# Shaping a nanobody against a nucleotidyl transferase domain

How does a binder cover a surface where oily side chains sit among charged ones? Burying hydrocarbon is generally favorable, but every polar group stripped of water needs a new partner. That is the problem posed by a patch of helices and strands on our target, a polymerase nucleotidyl transferase domain-containing protein.

Here is the target: MPDKGLGRKDIEDILHELKAGLRALYGERLVSVILYGSYARGEATDDSDIDVAVVLKGEVAPGREIDRMLDVTTDLSLEHNTLVGVIPVSVDALEKRNSPLLMNLRREGMSL

And here is the starting nanobody: QVQLVESGGGLVQAGGSLRLSCAASGFSIGLYLMGWYRQAPGKQRELVAAINGFGSTKYGDSVKGRFTISRGNAKNTVYLQMNSLSVEDTAVYYCARASSFPGEFTGPEDMNYWGQGTQVTVSS

Predicted starting complex, target first:
Amino acid sequence: MPDKGLGRKDIEDILHELKAGLRALYGERLVSVILYGSYARGEATDDSDIDVAVVLKGEVAPGREIDRMLDVTTDLSLEHNTLVGVIPVSVDALEKRNSPLLMNLRREGMSL
Amino acid sequence: QVQLVESGGGLVQAGGSLRLSCAASGFSIGLYLMGWYRQAPGKQRELVAAINGFGSTKYGDSVKGRFTISRGNAKNTVYLQMNSLSVEDTAVYYCARASSFPGEFTGPEDMNYWGQGTQVTVSS
């Protein structure tokens, strides 16, 4: 039996809900959601946010994408009483760029 | 460059166990759907087991309860533990990665990076 560890199943369920909401918003443009940060590292506390990278096809304008996702992320955060923090990244950036965020995603990311 | 290298195949008696390993390089296995597939002579390549970045698994009907797929992210390696082997499990076993990031479908046609395969032979 896999160890369901406190929070792991809850995180997976939350990310499935996020992906479904974002699929409705973005359609085929949505590629993936990637958990990173303290939850991905197994270092989360009761005060930790859920850090998620949202991977999209095509050009990504971060401010515009965050605004577009806001209702979905706010509803999810309220439903689960925890902050779901999202950052949009393009598929191209994830494949080719070497920012600290992207390197962290490659090192520790858990993609759904 | 994406590379998948299988190991651990060999000859084993019916009822025995074997553990396959798939060492991946050029990408993180945490980011992609990974799978084990097998092909017996004269048969089509079929799903044995698949695992996603969160560790959720899917198994072919004929191996449920006997085989376990797992992964070691630190070693960037996917494993297949095969128990209660029978002669019907004799095949070349292939490790594969989904064609699309991150990968959703587990059919062989949805995979485009393949290892060279490792032979598993189960004797009666």

Every structure and binding outcome that follows is computed, not measured. Residues are numbered sequentially along each chain, rather than by an antibody scheme. Each variant is built from the best design so far, which we call the reference, and compared with it.

## Leu31 to Asn, Asn52 to Thr, Phe54 to Tyr, Phe101 to Tyr

This variant is predicted to be a far worse binder than the reference. In the reference, binder Leu31 lies against target Ile34, Arg106 and Gly109, both phenylalanines meet largely nonpolar patches, and Asn52 only grazes target Leu112. Afterward, no reliable pose emerges. Added polarity may spoil the packing, but we cannot blame any one mutation.

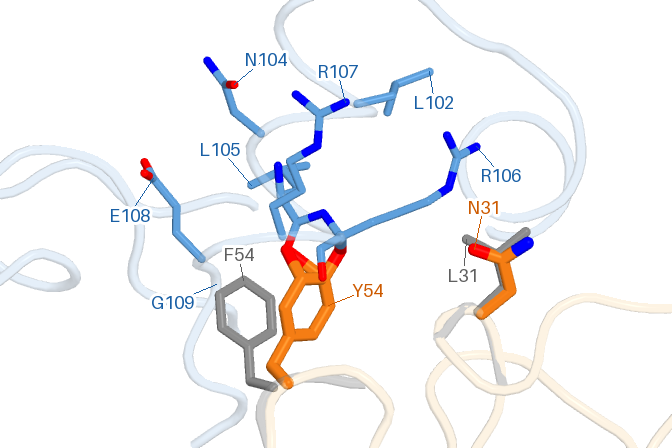
Phe54 to Tyr and Leu31 to Asn, with the old binder laid onto the new pose, old side chains gray, new ones orange, and target residues including Leu105 and Arg106 blue. Each close-up shows one of several predicted models, with close polar atoms joined by dashes; the description keeps to bonds found in a majority of the models.

## Phe54 to Arg

With Phe54 to Arg, the predicted interaction is severely undermined. The ring, in the binder's CDR2 loop, nestles among target Glu12, Leu15, Leu35, Met110, Ser111 and Leu112. With arginine, the binder cannot be placed confidently, probably because these mostly hydrophobic surroundings suit a charge poorly.

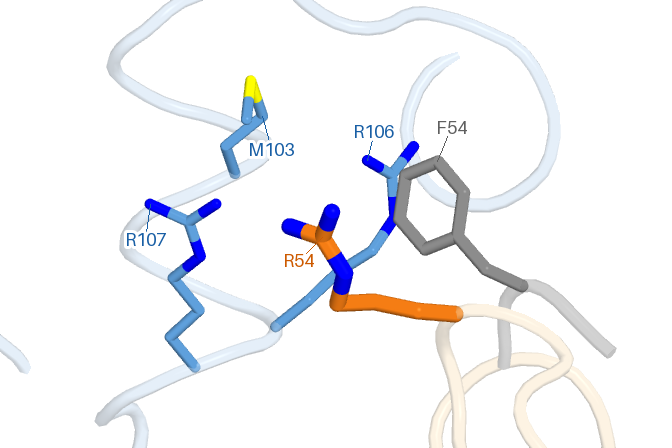
Phe54 to Arg, with the old binder overlaid on the new pose, near target Met103, Arg106 and Arg107.

## Gly53 to Trp

Gly53 to Trp makes the nanobody bind far worse in the prediction. This CDR2 glycine only brushes target Met110 and Ser111, yet tryptophan leaves no convincing complex. A lightly touching residue may still have no room to grow.

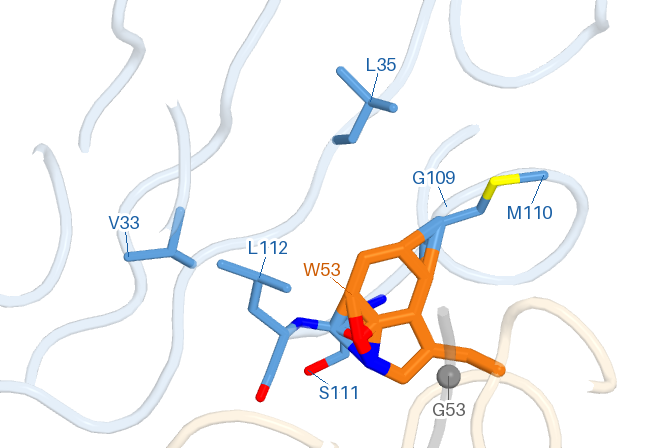
Gly53 to Trp, with target residues including Leu35, Met110 and Ser111.

## Pro102 to Asp, Gly103 to Leu, Glu104 to Asp, Phe105 to Asn

By the calculation, these CDR3 mutations together appear neutral, so the reference stays. Binder Pro102 rests on target Val31 and Ser32, whereas none of the new residues holds a steady contact. Binder Phe101 also loses packing, while Ser28 and Leu31 gain hydrogen bonds to target Arg106 and Ser111, respectively. The gains and losses may cancel.

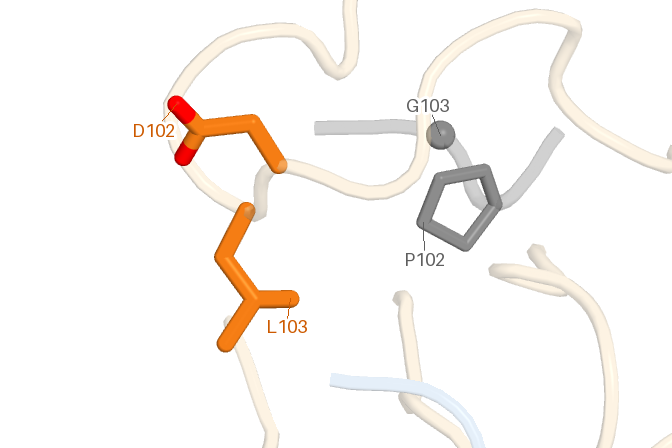
Pro102 to Asp and Gly103 to Leu, with the old binder overlaid on the new pose and no target residue close enough to draw.

## Gly30 to Leu

The Gly30 to Leu variant is expected to bind less avidly than the reference. This CDR1 glycine makes a backbone-to-backbone hydrogen bond with target Ser111, and with leucine the pose becomes uncertain. Perhaps a branched, oily side chain obstructs that close approach.

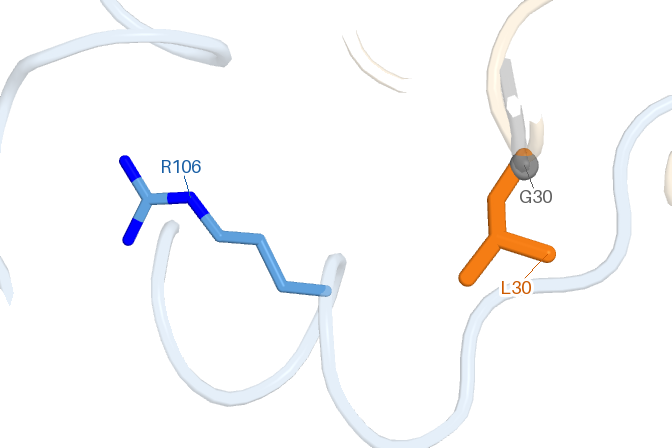
Gly30 to Leu beside target Arg106, with the old binder superimposed on the new pose.

## Gly53 to Leu

Against this target, the Gly53 to Leu variant is modelled as a far worse binder. The light contact with target Met110 and Ser111 gives way to an unresolved pose. Leucine is considerably smaller than tryptophan, so the difficulty seems to extend beyond very large rings.

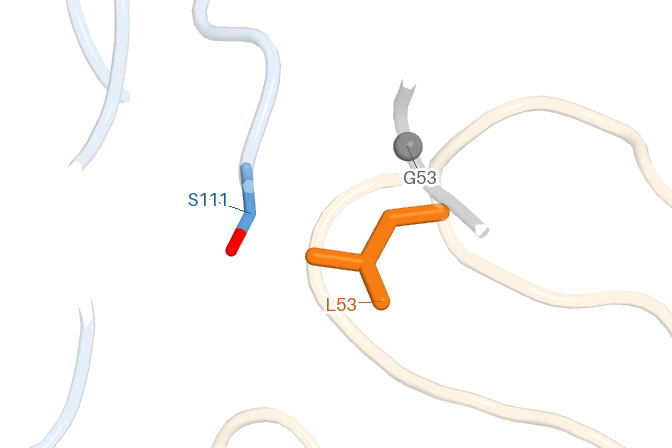
Gly53 to Leu beside target Ser111.

## Ser28 to Ala, Asn52 to Tyr, Phe54 to Leu, Ser56 to Asn

These mutations together weaken the computed interaction. Beforehand, binder Ser56 hydrogen-bonds to target Glu12, Phe54 occupies its hydrophobic patch, and Ser28 and Asn52 make only glancing contact. Afterward, there is no dependable pose. Losing the ring or the hydrogen bond could matter, but the effects are not separated.

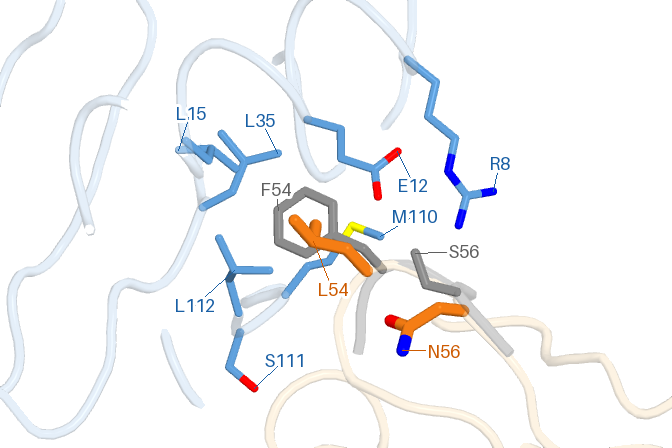
Phe54 to Leu and Ser56 to Asn, with target residues including Glu12, Leu15 and Leu35.

## Phe54 to Gln

Phe54 to Gln makes predicted binding far worse. The ring's packing on target Leu15, Leu35 and Met110 has no well-defined replacement, because the binder finds no clear position. Glutamine is uncharged, which suggests that this patch objects to polarity as well as to charge.

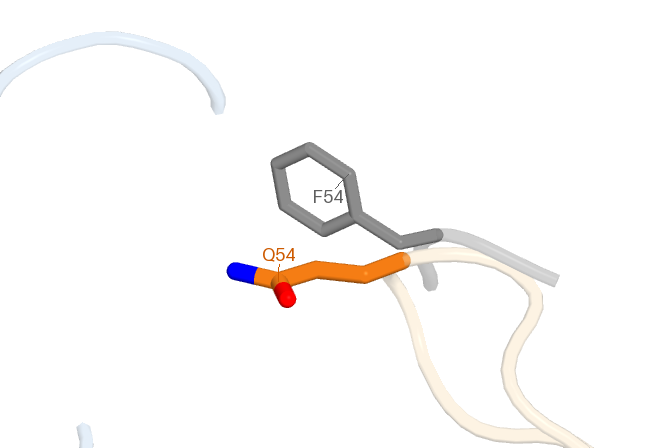
Phe54 to Gln, with the old binder overlaid on the new pose and no target residue within drawing distance.

## Ser28 to Gly, Gly30 to Asn, Phe54 to Met, Pro102 to Asp

In the modelling, this combination appears to boost binding, and it becomes the reference. Binder Asn30 keeps the backbone bond to target Ser111 and adds hydrogen bonds to the backbone of target Arg106 and Gly109. Met54, flexible and nonpolar, covers much of the old ring's patch and forms backbone hydrogen bonds with target Arg8 and Ser111.

Binder Asp102 still touches target Val31 and gains salt bridges to target Lys19 and Arg23, while Gly28 makes no lasting contact. Nearby, binder Gly53 and Gly103 now pair with the backbone of target Ser111 and Leu112, respectively. The richer polar network plausibly helps, though no single mutation can claim the credit.

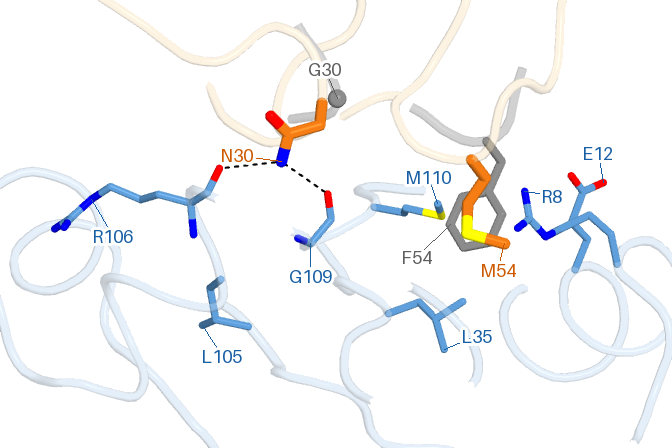
Phe54 to Met and Gly30 to Asn, with target residues including Leu35, Arg106, Gly109 and Met110.

## Gly53 to Ile

The Gly53 to Ile variant is expected to bind far less avidly than the new reference. The glycine pairs its backbone with target Ser111, and isoleucine leaves no trustworthy pose. A side chain branching so near the main chain could hold the backbones apart.

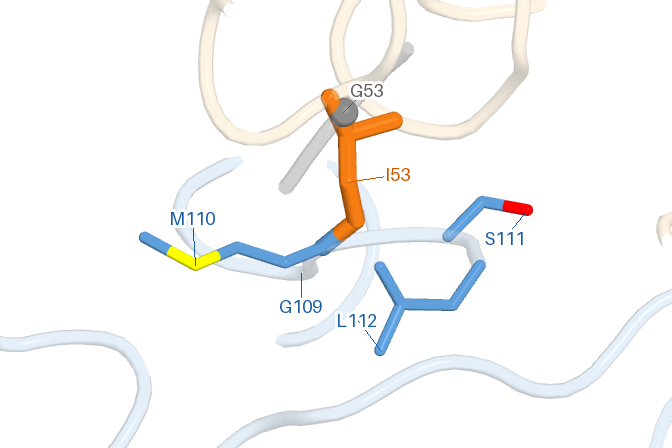
Gly53 to Ile beside target Gly109, Met110, Ser111 and Leu112.

## Gly103 to Ile

The Gly103 to Ile variant is predicted to be a worse binder. The backbone bond to target Leu112 disappears, and isoleucine finds no steady partner. Binder Asn52 also comes off target Leu112, and Phe101 off target Leu94, suggesting that the mutation alters how the loops sit.

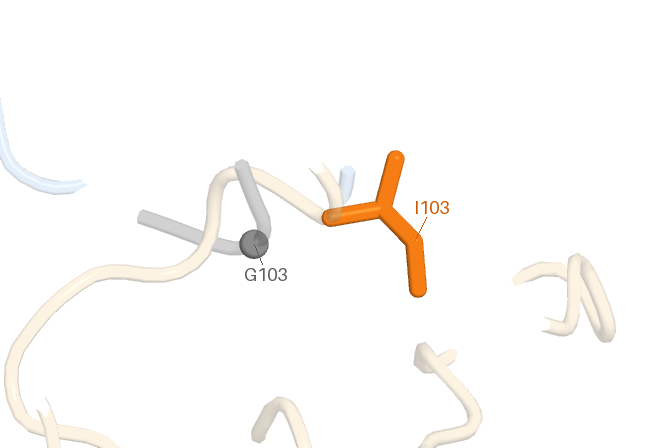
Gly103 to Ile, with the old binder superimposed on the new pose and no target residue near enough to show.

## Asn30 to Asp, Gly53 to Phe, Met54 to Phe, Asp102 to Ser

With these mutations, the modelled interaction is badly undermined. The original residues supply hydrogen bonds to the target backbone, hydrophobic packing and salt bridges, while the variant has no credible pose. Replacing binder Gly53 could be enough to explain this, so we learn little about the other mutations.

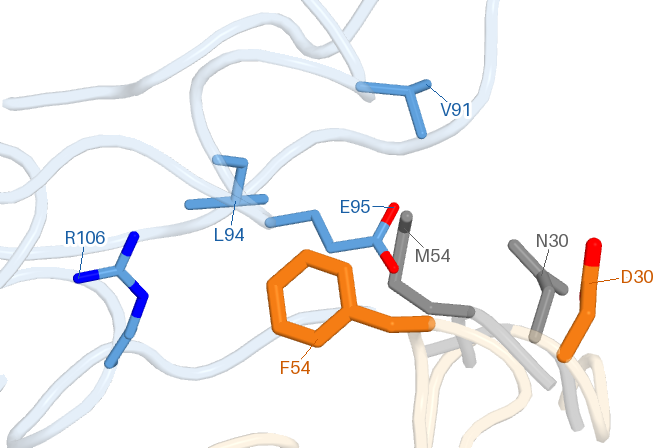
Met54 to Phe and Asn30 to Asp, with the old binder overlaid on the new pose, and target Val91, Leu94, Glu95 and Arg106.

## Gly53 to Glu

Gly53 to Glu makes computed binding far worse. In place of the backbone pairing with target Ser111, we get no reliable arrangement. Aromatic, aliphatic and charged replacements have now fared alike, pointing to limited space or to a backbone shape that glycine adopts more easily.

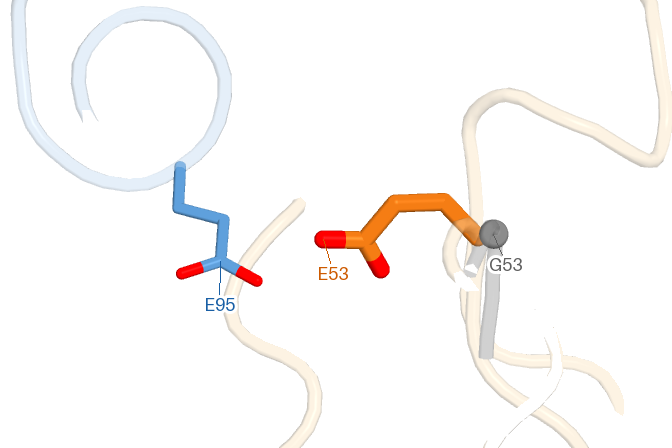
Gly53 to Glu near target Glu95, with the old binder laid onto the new pose.

## Asp102 to Arg

According to the prediction, Asp102 to Arg appears neutral, and the reference keeps aspartate. The salt bridges to target Lys19 and Arg23 vanish, and arginine merely skims target Val31, Ser32 and Ser111. Binder Asn52 and Gly103 also lose their contacts with target Leu112. Since even a charge reversal is tolerated, those salt bridges probably bring little net benefit.

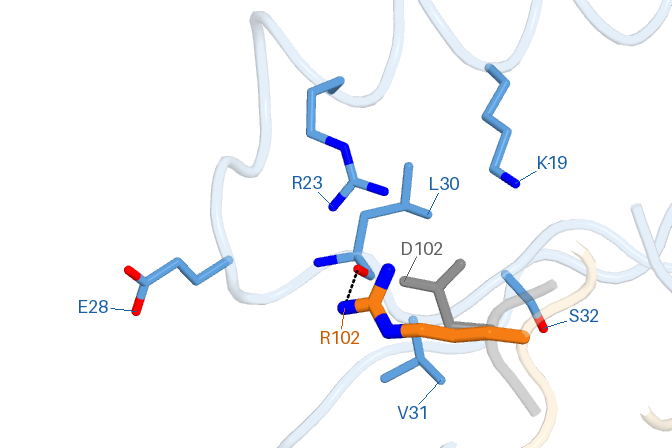
Asp102 to Arg, with target residues including Lys19, Arg23, Val31 and Ser32.

## Gly103 to Tyr

The Gly103 to Tyr variant is expected to bind much less avidly. Tyrosine makes no stable contact, binder positions 52 and 103 let go of target Leu112, and Asp102 loses its bridge to target Lys19. We just saw those contacts lost harmlessly, so they do not explain this result. The loop may need glycine's small size or flexibility.

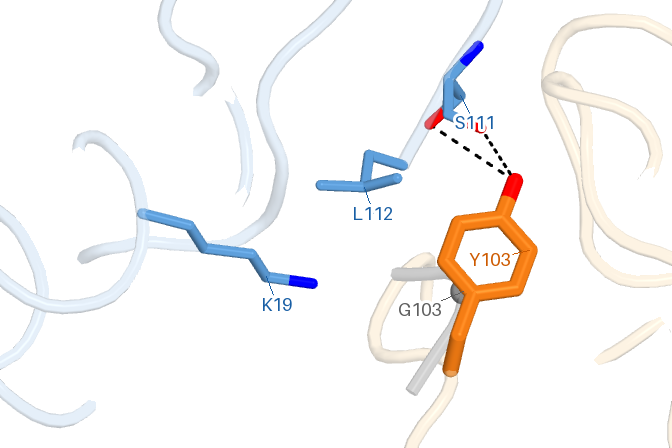
Gly103 to Tyr, with target Lys19, Ser111 and Leu112.

## Leu31 to Ile, Gly53 to Phe, Asp102 to Asn, Glu104 to Asp

This variant is modelled as a far worse binder than the reference. Beforehand, binder Leu31 sits against target Ile34, Leu105, Arg106 and Gly109, and both acidic residues pair with target Lys19 and Arg23. Afterward, the pose is undetermined. Placing a ring at binder Gly53 is the likeliest cause, although this variant does not isolate it.

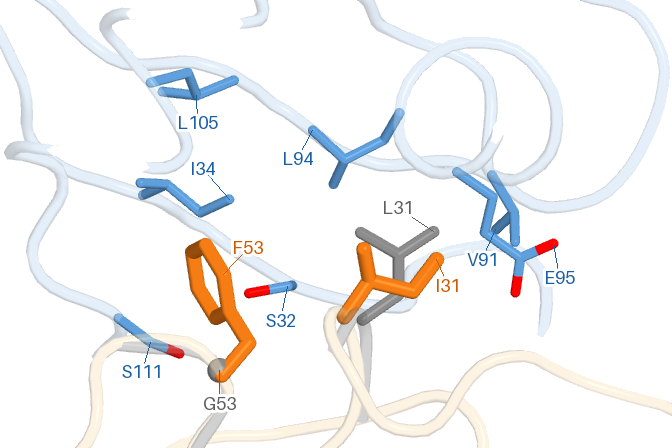
Leu31 to Ile and Gly53 to Phe, with the old binder overlaid on the new pose, and target residues including Ile34, Leu105 and Ser111.

## Asp102 to Gly

With Asp102 to Gly, the predicted interaction is reinforced, and we carry the mutation forward. The position gives up its salt bridges and its packing on target Val31, and its backbone hydrogen-bonds to target Ser111 instead. Binder Asn52 and Gly103 again release target Leu112. Glycine may let the loop settle more comfortably, and surface salt bridges often barely repay the cost of displacing water.

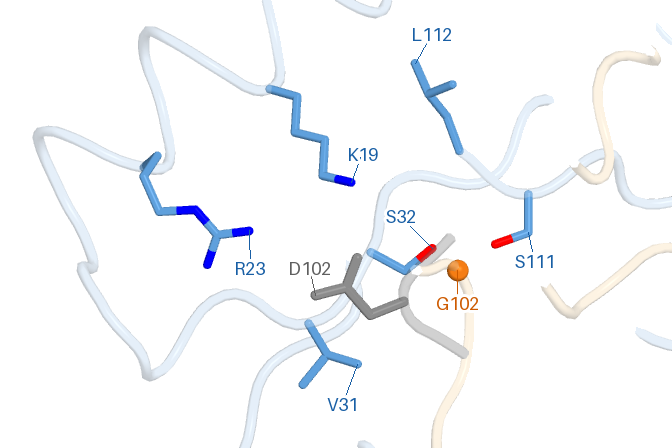
Asp102 to Gly, with target residues including Lys19, Arg23, Val31 and Ser111.

## Asn30 to Ser

Asn30 to Ser leaves modelled binding about the same, so asparagine stays. Serine keeps the hydrogen bonds to target Gly109 and Ser111, drops the one to Arg106, and touches Met110. Either small polar side chain seems able to serve this stretch of target backbone.

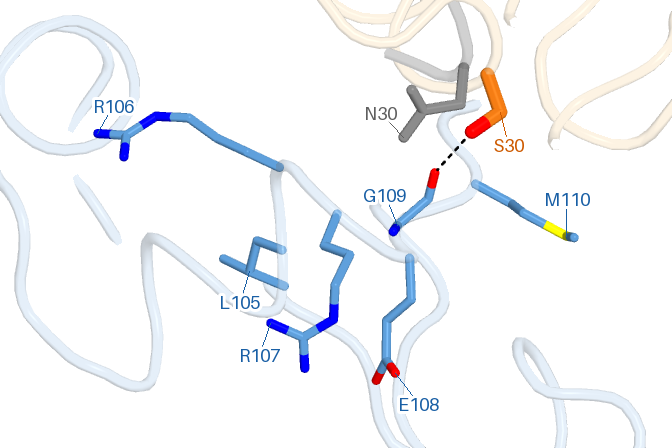
Asn30 to Ser beside the target segment from Leu105 to Met110.

## Met54 to Phe

By the calculation, Met54 to Phe appears to boost binding, and this variant becomes the reference. The ring keeps methionine's contacts with target Glu12, Leu15, Leu35, Met110 and Leu112, and extends the packing to Arg8, Ile11 and Ser111. A broad, rigid ring probably fills the patch better. Notice that methionine arrived in a winning combination, yet loses this direct comparison.

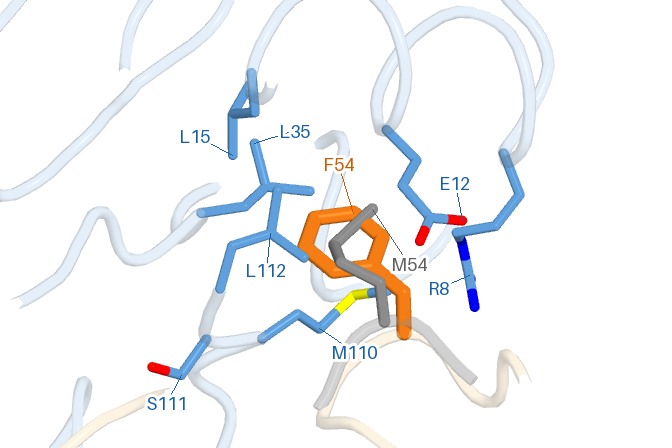
Met54 to Phe, with target residues including Arg8, Leu15, Leu35 and Met110.

## What this target wants from a binder

That last variant is the best overall: QVQLVESGGGLVQAGGSLRLSCAASGFGINLYLMGWYRQAPGKQRELVAAINGFGSTKYGDSVKGRFTISRGNAKNTVYLQMNSLSVEDTAVYYCARASSFGGEFTGPEDMNYWGQGTQVTVSS

It carries Ser28 to Gly, Gly30 to Asn and Pro102 to Gly, with position 54 back at phenylalanine. It is predicted to bind far better than the start, though confidence in its interface is moderate.

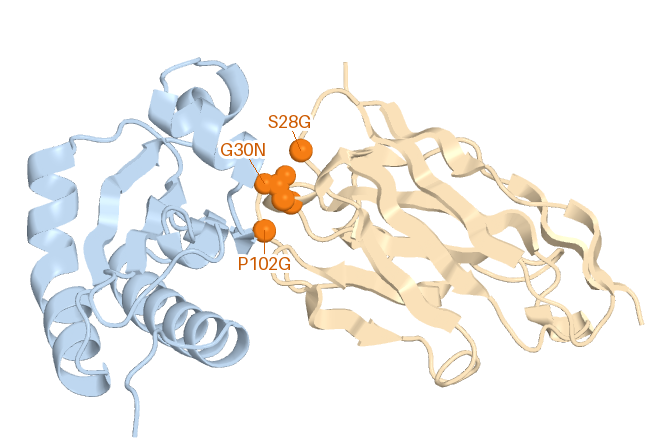
The whole final complex, with the target pale blue, the binder pale orange, and side chains that differ from the start as orange spheres.

The predictions favor a hydrophobic anchor at binder position 54, against target Leu15, Leu35, Met110 and Leu112. Phenylalanine does better than methionine, while arginine and glutamine do very poorly. Beside the anchor they favor glycine at 53, whose backbone pairs with target Ser111. At binder position 30, asparagine or serine can hydrogen-bond to the target backbone, whereas leucine is disfavored.

In CDR3, the predictions favor glycine at both 102 and 103, and show no preference between aspartate and arginine at 102. The rest of the modelled interface includes binder Leu31 on target Ile34 and Leu105, Phe101 on target Leu94 and Glu95, Asn52 and Ser56 bonding to target Glu12, and Glu104 pairing with target Lys19. None of those positions is mutated alone, so their preferences are less certain.

The computed advice, then, is to keep the anchor aromatic and nonpolar, let the loop backbones approach target Ser111, and avoid adding bulk at binder positions 53 and 103.